User: My target is a cupin from Actinomycetes, and I have a 72-residue minibinder for it. What is the site like?

Target: MKYVQSGGTTAAGPSDWFTGAVYIDGVQSPGEDSTLSCAHVRFTPGARTFWHTHPQGQTLYVTDGIGWVGTRTSTTQEIRPGDVVFIEPGEEHWHGATPERFMSHVALNEADDEGRVVTWLDPVTDDEYSA

Starting binder: MSEAEQRLRLAREILAIIEAIARKVRENGTSEEFPGLTEEEALKIADRLESMASMVRYIITELRKEIEEENQ

In silico complex, binder last:
Amino acid sequence: MKYVQSGGTTAAGPSDWFTGAVYIDGVQSPGEDSTLSCAHVRFTPGARTFWHTHPQGQTLYVTDGIGWVGTRTSTTQEIRPGDVVFIEPGEEHWHGATPERFMSHVALNEADDEGRVVTWLDPVTDDEYSA
Amino acid sequence: MSEAEQRLRLAREILAIIEAIARKVRENGTSEEFPGLTEEEALKIADRLESMASMVRYIITELRKEIEEENQ
């Protein structure tokens, strides 16, 4: 067998922003010429974001597995491949994999006029995750 | 394959996803596929997604230039 490694780099999601193991393949970060932030994000079973907001909103497109999404005003909702989630600007939310399955999605965000893409809040507790 | 070539491949996949979502929202924004969206919300979302697609197309152009320069 011959193996040639691709040049791309997967980053681990920081423990300050994620519970459990999360892996991120970035395409674009906001900068001088673009406000776009986009990546493909993979969650291991039970892994999820902390509570967070996006000043310009967020769009999620589920690519594989089974996931959950929650807001402060809704119960946990299941998301599956092909599903799209639209998060409103400033809406506190979280998303991740179910306890039994991996989940992956594309995340699309924009930076605001001050270059901010996200504000991270507290971890999602097990009770909130299962609600 | 170089880092630029891998990033270009992923950027093209993401562009296709953005364009598909934007089309779905514009055509079916108040349909059963997107319950809870008003027509006004659907138009705003589609416009934002099309703007993001334009930004991804720019990134693709820049990555193609970088790859061409690497091959020369």

Advisor: It is mostly a face of beta strands, mixing hydrophobic and polar side chains, with two binder helices lying against it. All structures and outcomes here are computed, and none is confirmed by experiment.

User: In the first helix, binder I14 rests on target V27, C38 and V106. Would ordering I14→W give me a better binder?

Advisor: No, a far worse one is predicted, with no reliable placement on the target. Tryptophan is probably too bulky to fit against the strands here.

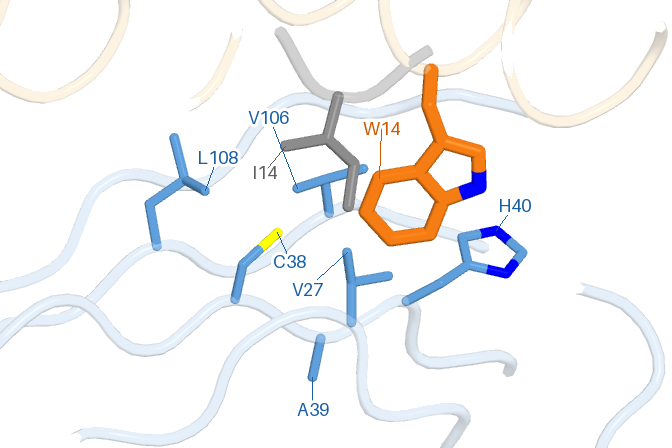
I14→W is shown near target V27, C38 and V106, with the old side chain gray, the new one orange and target residues blue. Here and below, any dashes link polar atoms that lie close in one sampled model; the text counts only contacts that most of the models share.

User: In the second helix, binder M55 lies against target L36 and E110. What's the verdict on M55→E?

Advisor: Favourable: predicted binding improves. The glutamate keeps the contact with target L36 and hydrogen-bonds to S34, so a polar tip may suit this spot. This becomes the parent sequence, on which the next step builds.

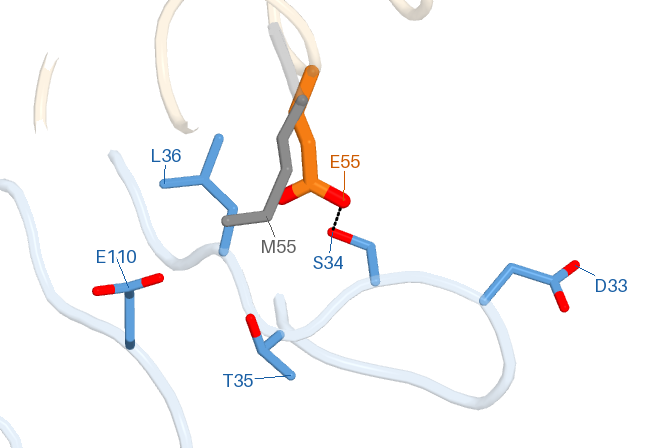
M55→E is shown with target S34, L36 and E110.

User: Binder Q6 hydrogen-bonds to target S6 and the G8 backbone, while binder A16 has no lasting contact. With Q6→E + A16→P, does the binder hold on any differently?

Advisor: Yes, it is predicted to hold on better, and both swaps enter the parent sequence. Binder E6 only grazes target G8, and the proline, usually awkward in a helix, finds no steady partner. The contacts don't explain the gain.

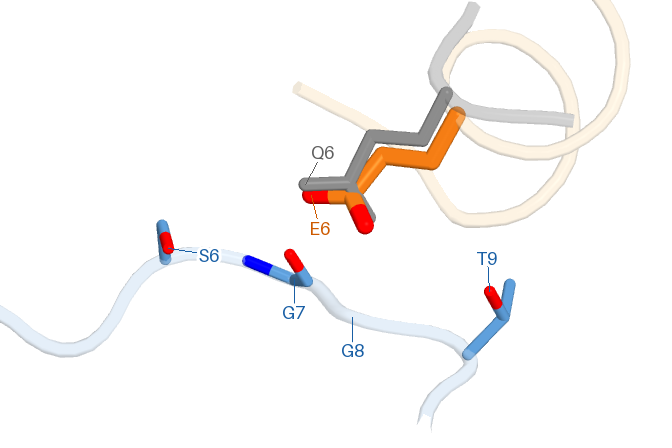
Q6→E is shown with target S6, G7, G8 and T9.

User: Binder A11 touches target V27, and binder I45 touches target F86. Would A11→Y + I45→Y make a better binder?

Advisor: No, a much worse one in the prediction. Binder Y11 hydrogen-bonds to target Q28, and binder Y45 to target E88. However, the binder shifts, and its R7 trades hydrogen bonds to target V27 and Q28 for a salt bridge with D33. One or both rings may push it out of a better fit.

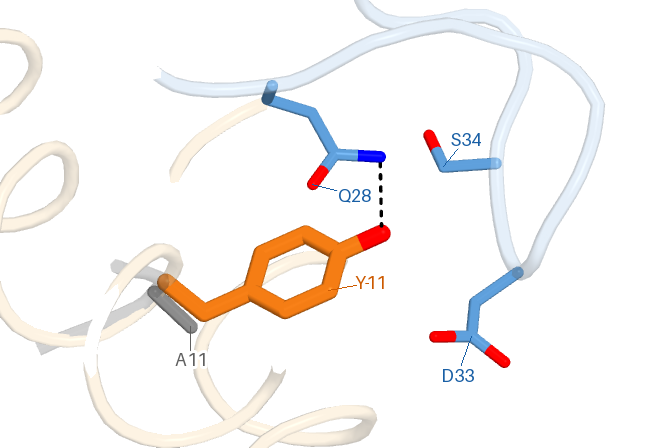
A11→Y is shown near target Q28 and D33, with the old binder laid onto the new pose.

User: Binder L10 sits against target D25, V27 and H40. What's the verdict on L10→N?

Advisor: Unfavourable, with weaker predicted binding. Asparagine still meets target D25 and hydrogen-bonds to the G26 backbone, but leaves V27 and H40. The bond probably cannot repay the lost packing.

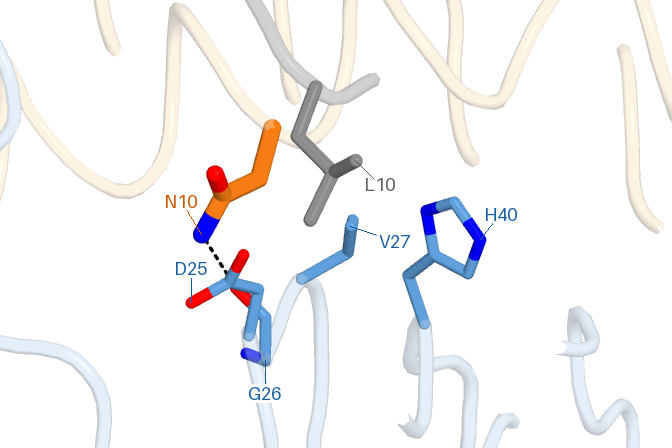
L10→N is shown with target D25, G26, V27 and H40.

User: Besides that leucine, there is F34 in the binder's loop, touching target F86. Does L10→M + F34→D change the hold?

Advisor: Yes, the modelled hold is far weaker. Methionine keeps only target V27, and aspartate has no stable contact. Thinner packing at both places is a plausible cause, though their shares can't be separated.

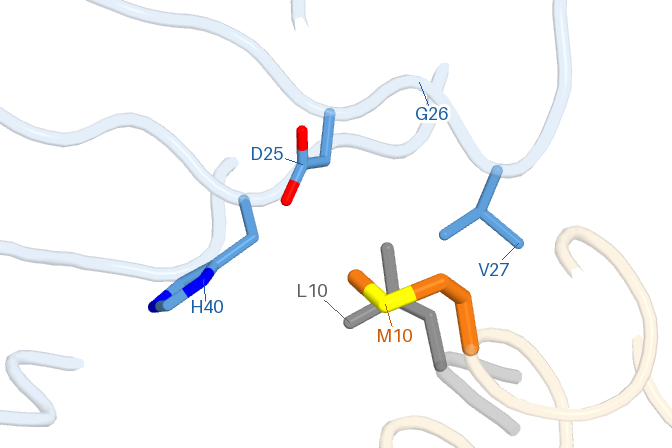
L10→M is shown with target D25, V27 and H40.

User: Binder E6 just brushes target G8. Would ordering E6→L improve on what I have?

Advisor: No, expect a far worse binder. Leucine settles more closely on target G8, so the contacts don't account for the drop.

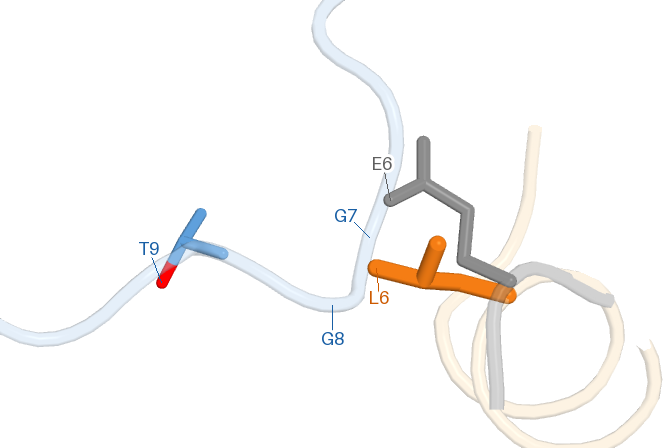
E6→L is shown beside target G7, G8 and T9.

User: Binder A11 meets target V27, while binder E55 bonds to target S34 and touches L36. What's the verdict on A11→F + E55→M?

Advisor: Strongly unfavourable for predicted binding, and no dependable arrangement emerges. This undoes a helpful swap and again puts a ring in place of the small alanine, so both changes may contribute.

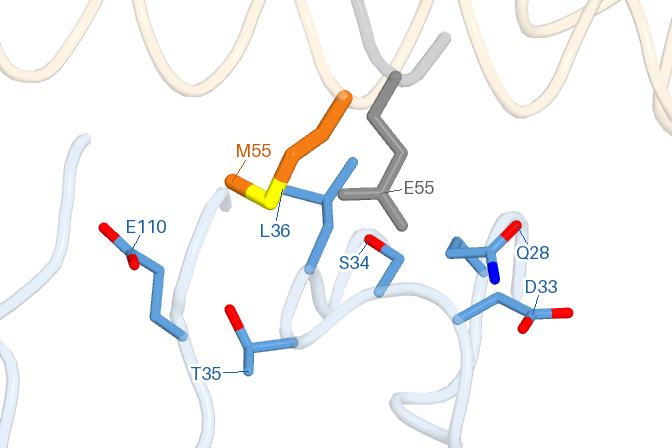
E55→M is shown with target S34, L36 and E110.

User: Binder I17 leans on target Y61, and binder F34 on target F86. If we swap in I17→L + F34→V, is the hold any different?

Advisor: Yes, it is predicted to loosen. Leucine still reaches target Y61, while valine loses F86. Either the altered shape or the lost contact could be responsible.

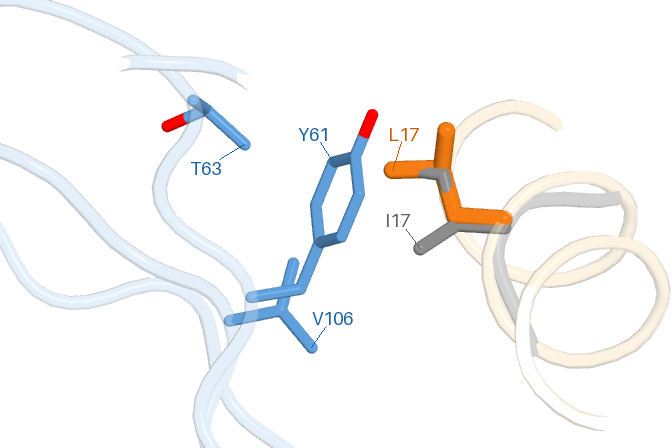
I17→L is shown with target Y61, T63 and V106.

User: Binder L49 contacts target T59, and binder I59 contacts target Q28. Would L49→F + I59→S give me a better binder?

Advisor: No, a far worse one is predicted, and its position on the target is uncertain. Phenylalanine may crowd the interface, or serine may be too small to cover target Q28.

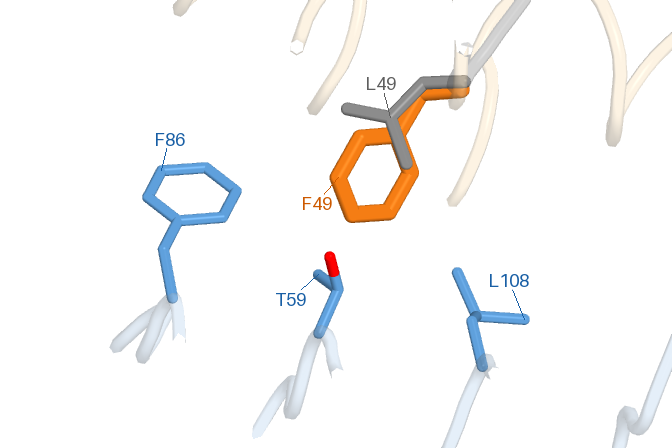
L49→F is shown near target T59, F86 and L108, with the variant laid onto the earlier design's pose.

User: What's the verdict on F34→V alone, replacing the binder ring that touches target F86?

Advisor: Neutral. Predicted binding is about unchanged, and the parent sequence stays. Valine loses the contact, which therefore seems dispensable. That points to I17→L as the likely cost in the earlier pair, perhaps because isoleucine's branching fits target Y61 better.

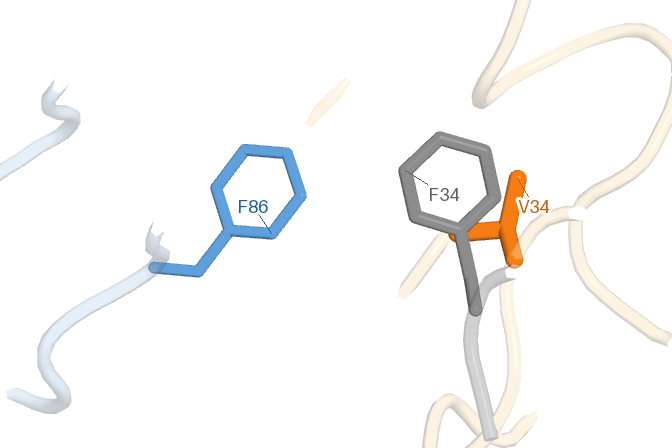
F34→V is shown beside target F86.

User: Next to binder F34 and its contact with target F86, binder P35 has no regular partner. Does F34→Y + P35→L alter the hold?

Advisor: Yes, the predicted hold improves, and both swaps join the parent sequence. Tyrosine only skims target F86, while leucine now rests on it. The leucine may cover that hydrophobic ring better, or losing proline may free the loop, but neither swap is tested alone.

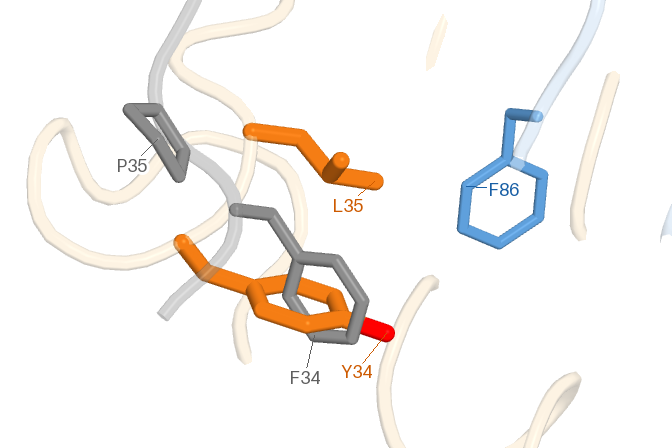
F34→Y + P35→L is shown beside target F86.

User: Binder I45 now makes only glancing contact with target F86. Would ordering I45→L get me a better binder?

Advisor: No, an equivalent one by prediction, so it isn't kept. Leucine sits more fully on target F86, but other binder residues may already cover that ring well enough.

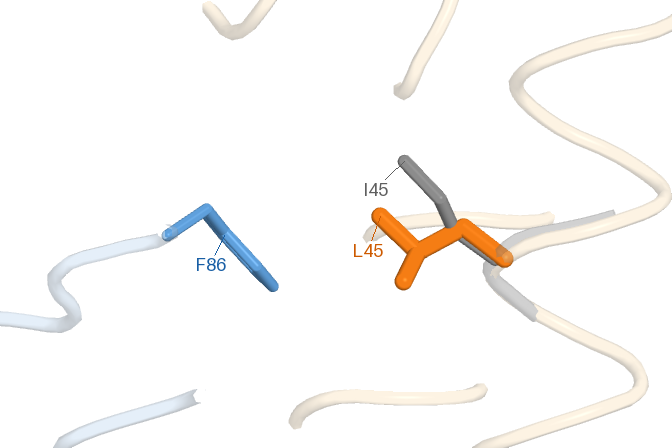
I45→L is shown beside target F86.

User: Binder I14 lies on target C38 and V106, and binder I59 on target Q28. What's the verdict on I14→V + I59→L?

Advisor: Unfavourable, with weaker computed binding. Valine keeps target V106 but loses C38, and leucine meets V27 instead of Q28. Binder A11 also loses target V27, and binder M1 loses its backbone hydrogen bond to target G7. Valine may underfill its space, though either swap could be the cause.

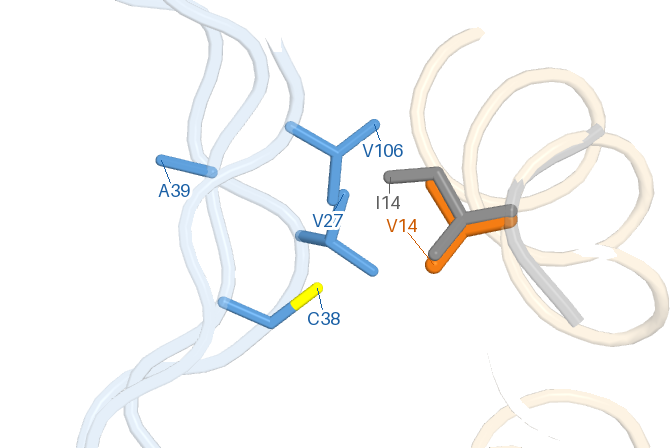
I14→V is shown with target V27, C38 and V106.

User: Binder I45 grazes target F86, and binder E62 has no persistent contact. Does I45→L + E62→K hold on any differently?

Advisor: Not really; the prediction is much as before, and the parent sequence stands. Leucine again meets target F86, and lysine finds no steady partner, which is probably why reversing the charge matters little.

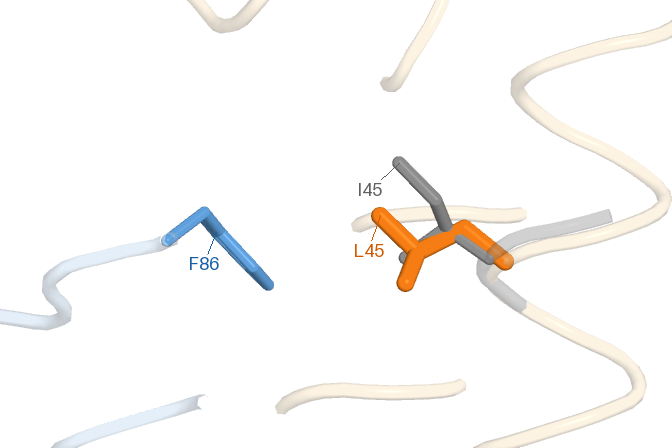
I45→L from this pair is shown with target F86.

User: Binder R7 lies along target V27 and hydrogen-bonds to its backbone and to Q28. Would R7→L be a better binder?

Advisor: No, it is predicted to be far worse, with no trustworthy bound position. Leucine's side chain cannot form those hydrogen bonds, which likely anchor the first helix.

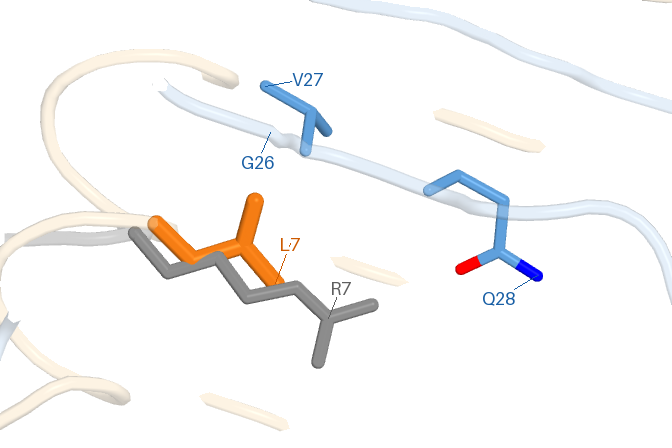
R7→L is shown near target G26, V27 and Q28, with the variant laid onto the earlier design's pose.

User: Binder R48 hydrogen-bonds to the backbone and side chain of target Q56 and forms a salt bridge with E110. What's the verdict on R48→H?

Advisor: Unfavourable, with much weaker predicted binding. Histidine hydrogen-bonds to target E110 but loses Q56 and the salt bridge. Shorter and mostly neutral, it probably cannot span both partners or offset the charge of target E110, which now lies close to the equally negative binder E55.

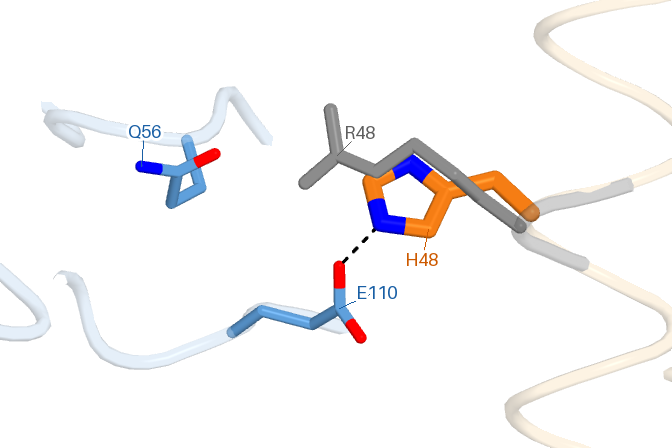
R48→H is shown with target Q56 and E110.

User: Binder E6 now brushes target S6, while binder E55 bonds to target S34 and touches L36. Does E6→V + E55→Q change the hold?

Advisor: Yes, it is expected to weaken. Valine hardly reaches target T9, while glutamine keeps the old contacts and adds hydrogen bonds to target T35 and the L36 backbone. Meanwhile, binder R7 and A11 lose their packing against target V27. That loss may outweigh the new bonds, but neither swap is isolated.

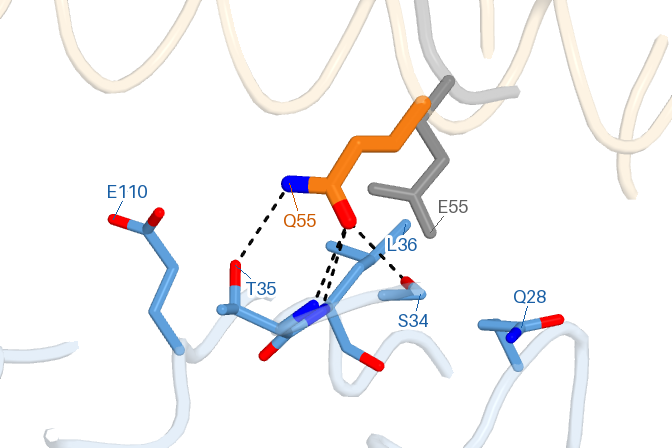
E55→Q is shown with target S34, T35 and L36.

User: Which design comes out best overall?

Advisor: The one carrying Q6→E + A16→P + F34→Y + P35→L + M55→E. It is predicted to bind far better than the start, with a confidently modelled interface.

Final binder: MSEAEERLRLAREILPIIEAIARKVRENGTSEEYLGLTEEEALKIADRLESMASEVRYIITELRKEIEEENQ

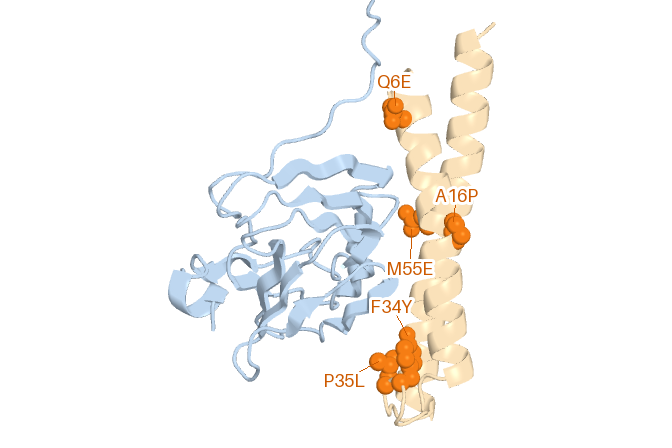
The final complex shows the target in pale blue and the binder in pale orange, with side chains that differ from the start as orange spheres.

User: So what does this target want from a binder?

Advisor: The predictions favor closely fitted hydrophobic side chains across the strands: binder L10 and a small A11 on target V27, binder I14 on target C38 and V106, and binder I17 on target Y61. Binder I18 and M52 cover target L108, while binder I21, V25 and L35 gather around target F86.

They also favor polar anchors around that core: arginine at binder position 7 for the target's V27 backbone and Q28, arginine at 48 for target Q56 and E110, and glutamate at 55 for target S34. Binder positions 34, 45 and 62 appear to tolerate some change.

They argue against replacing either arginine, making binder position 10 polar, or putting tryptophan at 14 or leucine at 6. Aromatic rings at 11 and 49 also look risky, though that evidence comes only from paired swaps. Extra hydrogen bonds bring no predicted gain here when existing packing or anchors are lost along the way.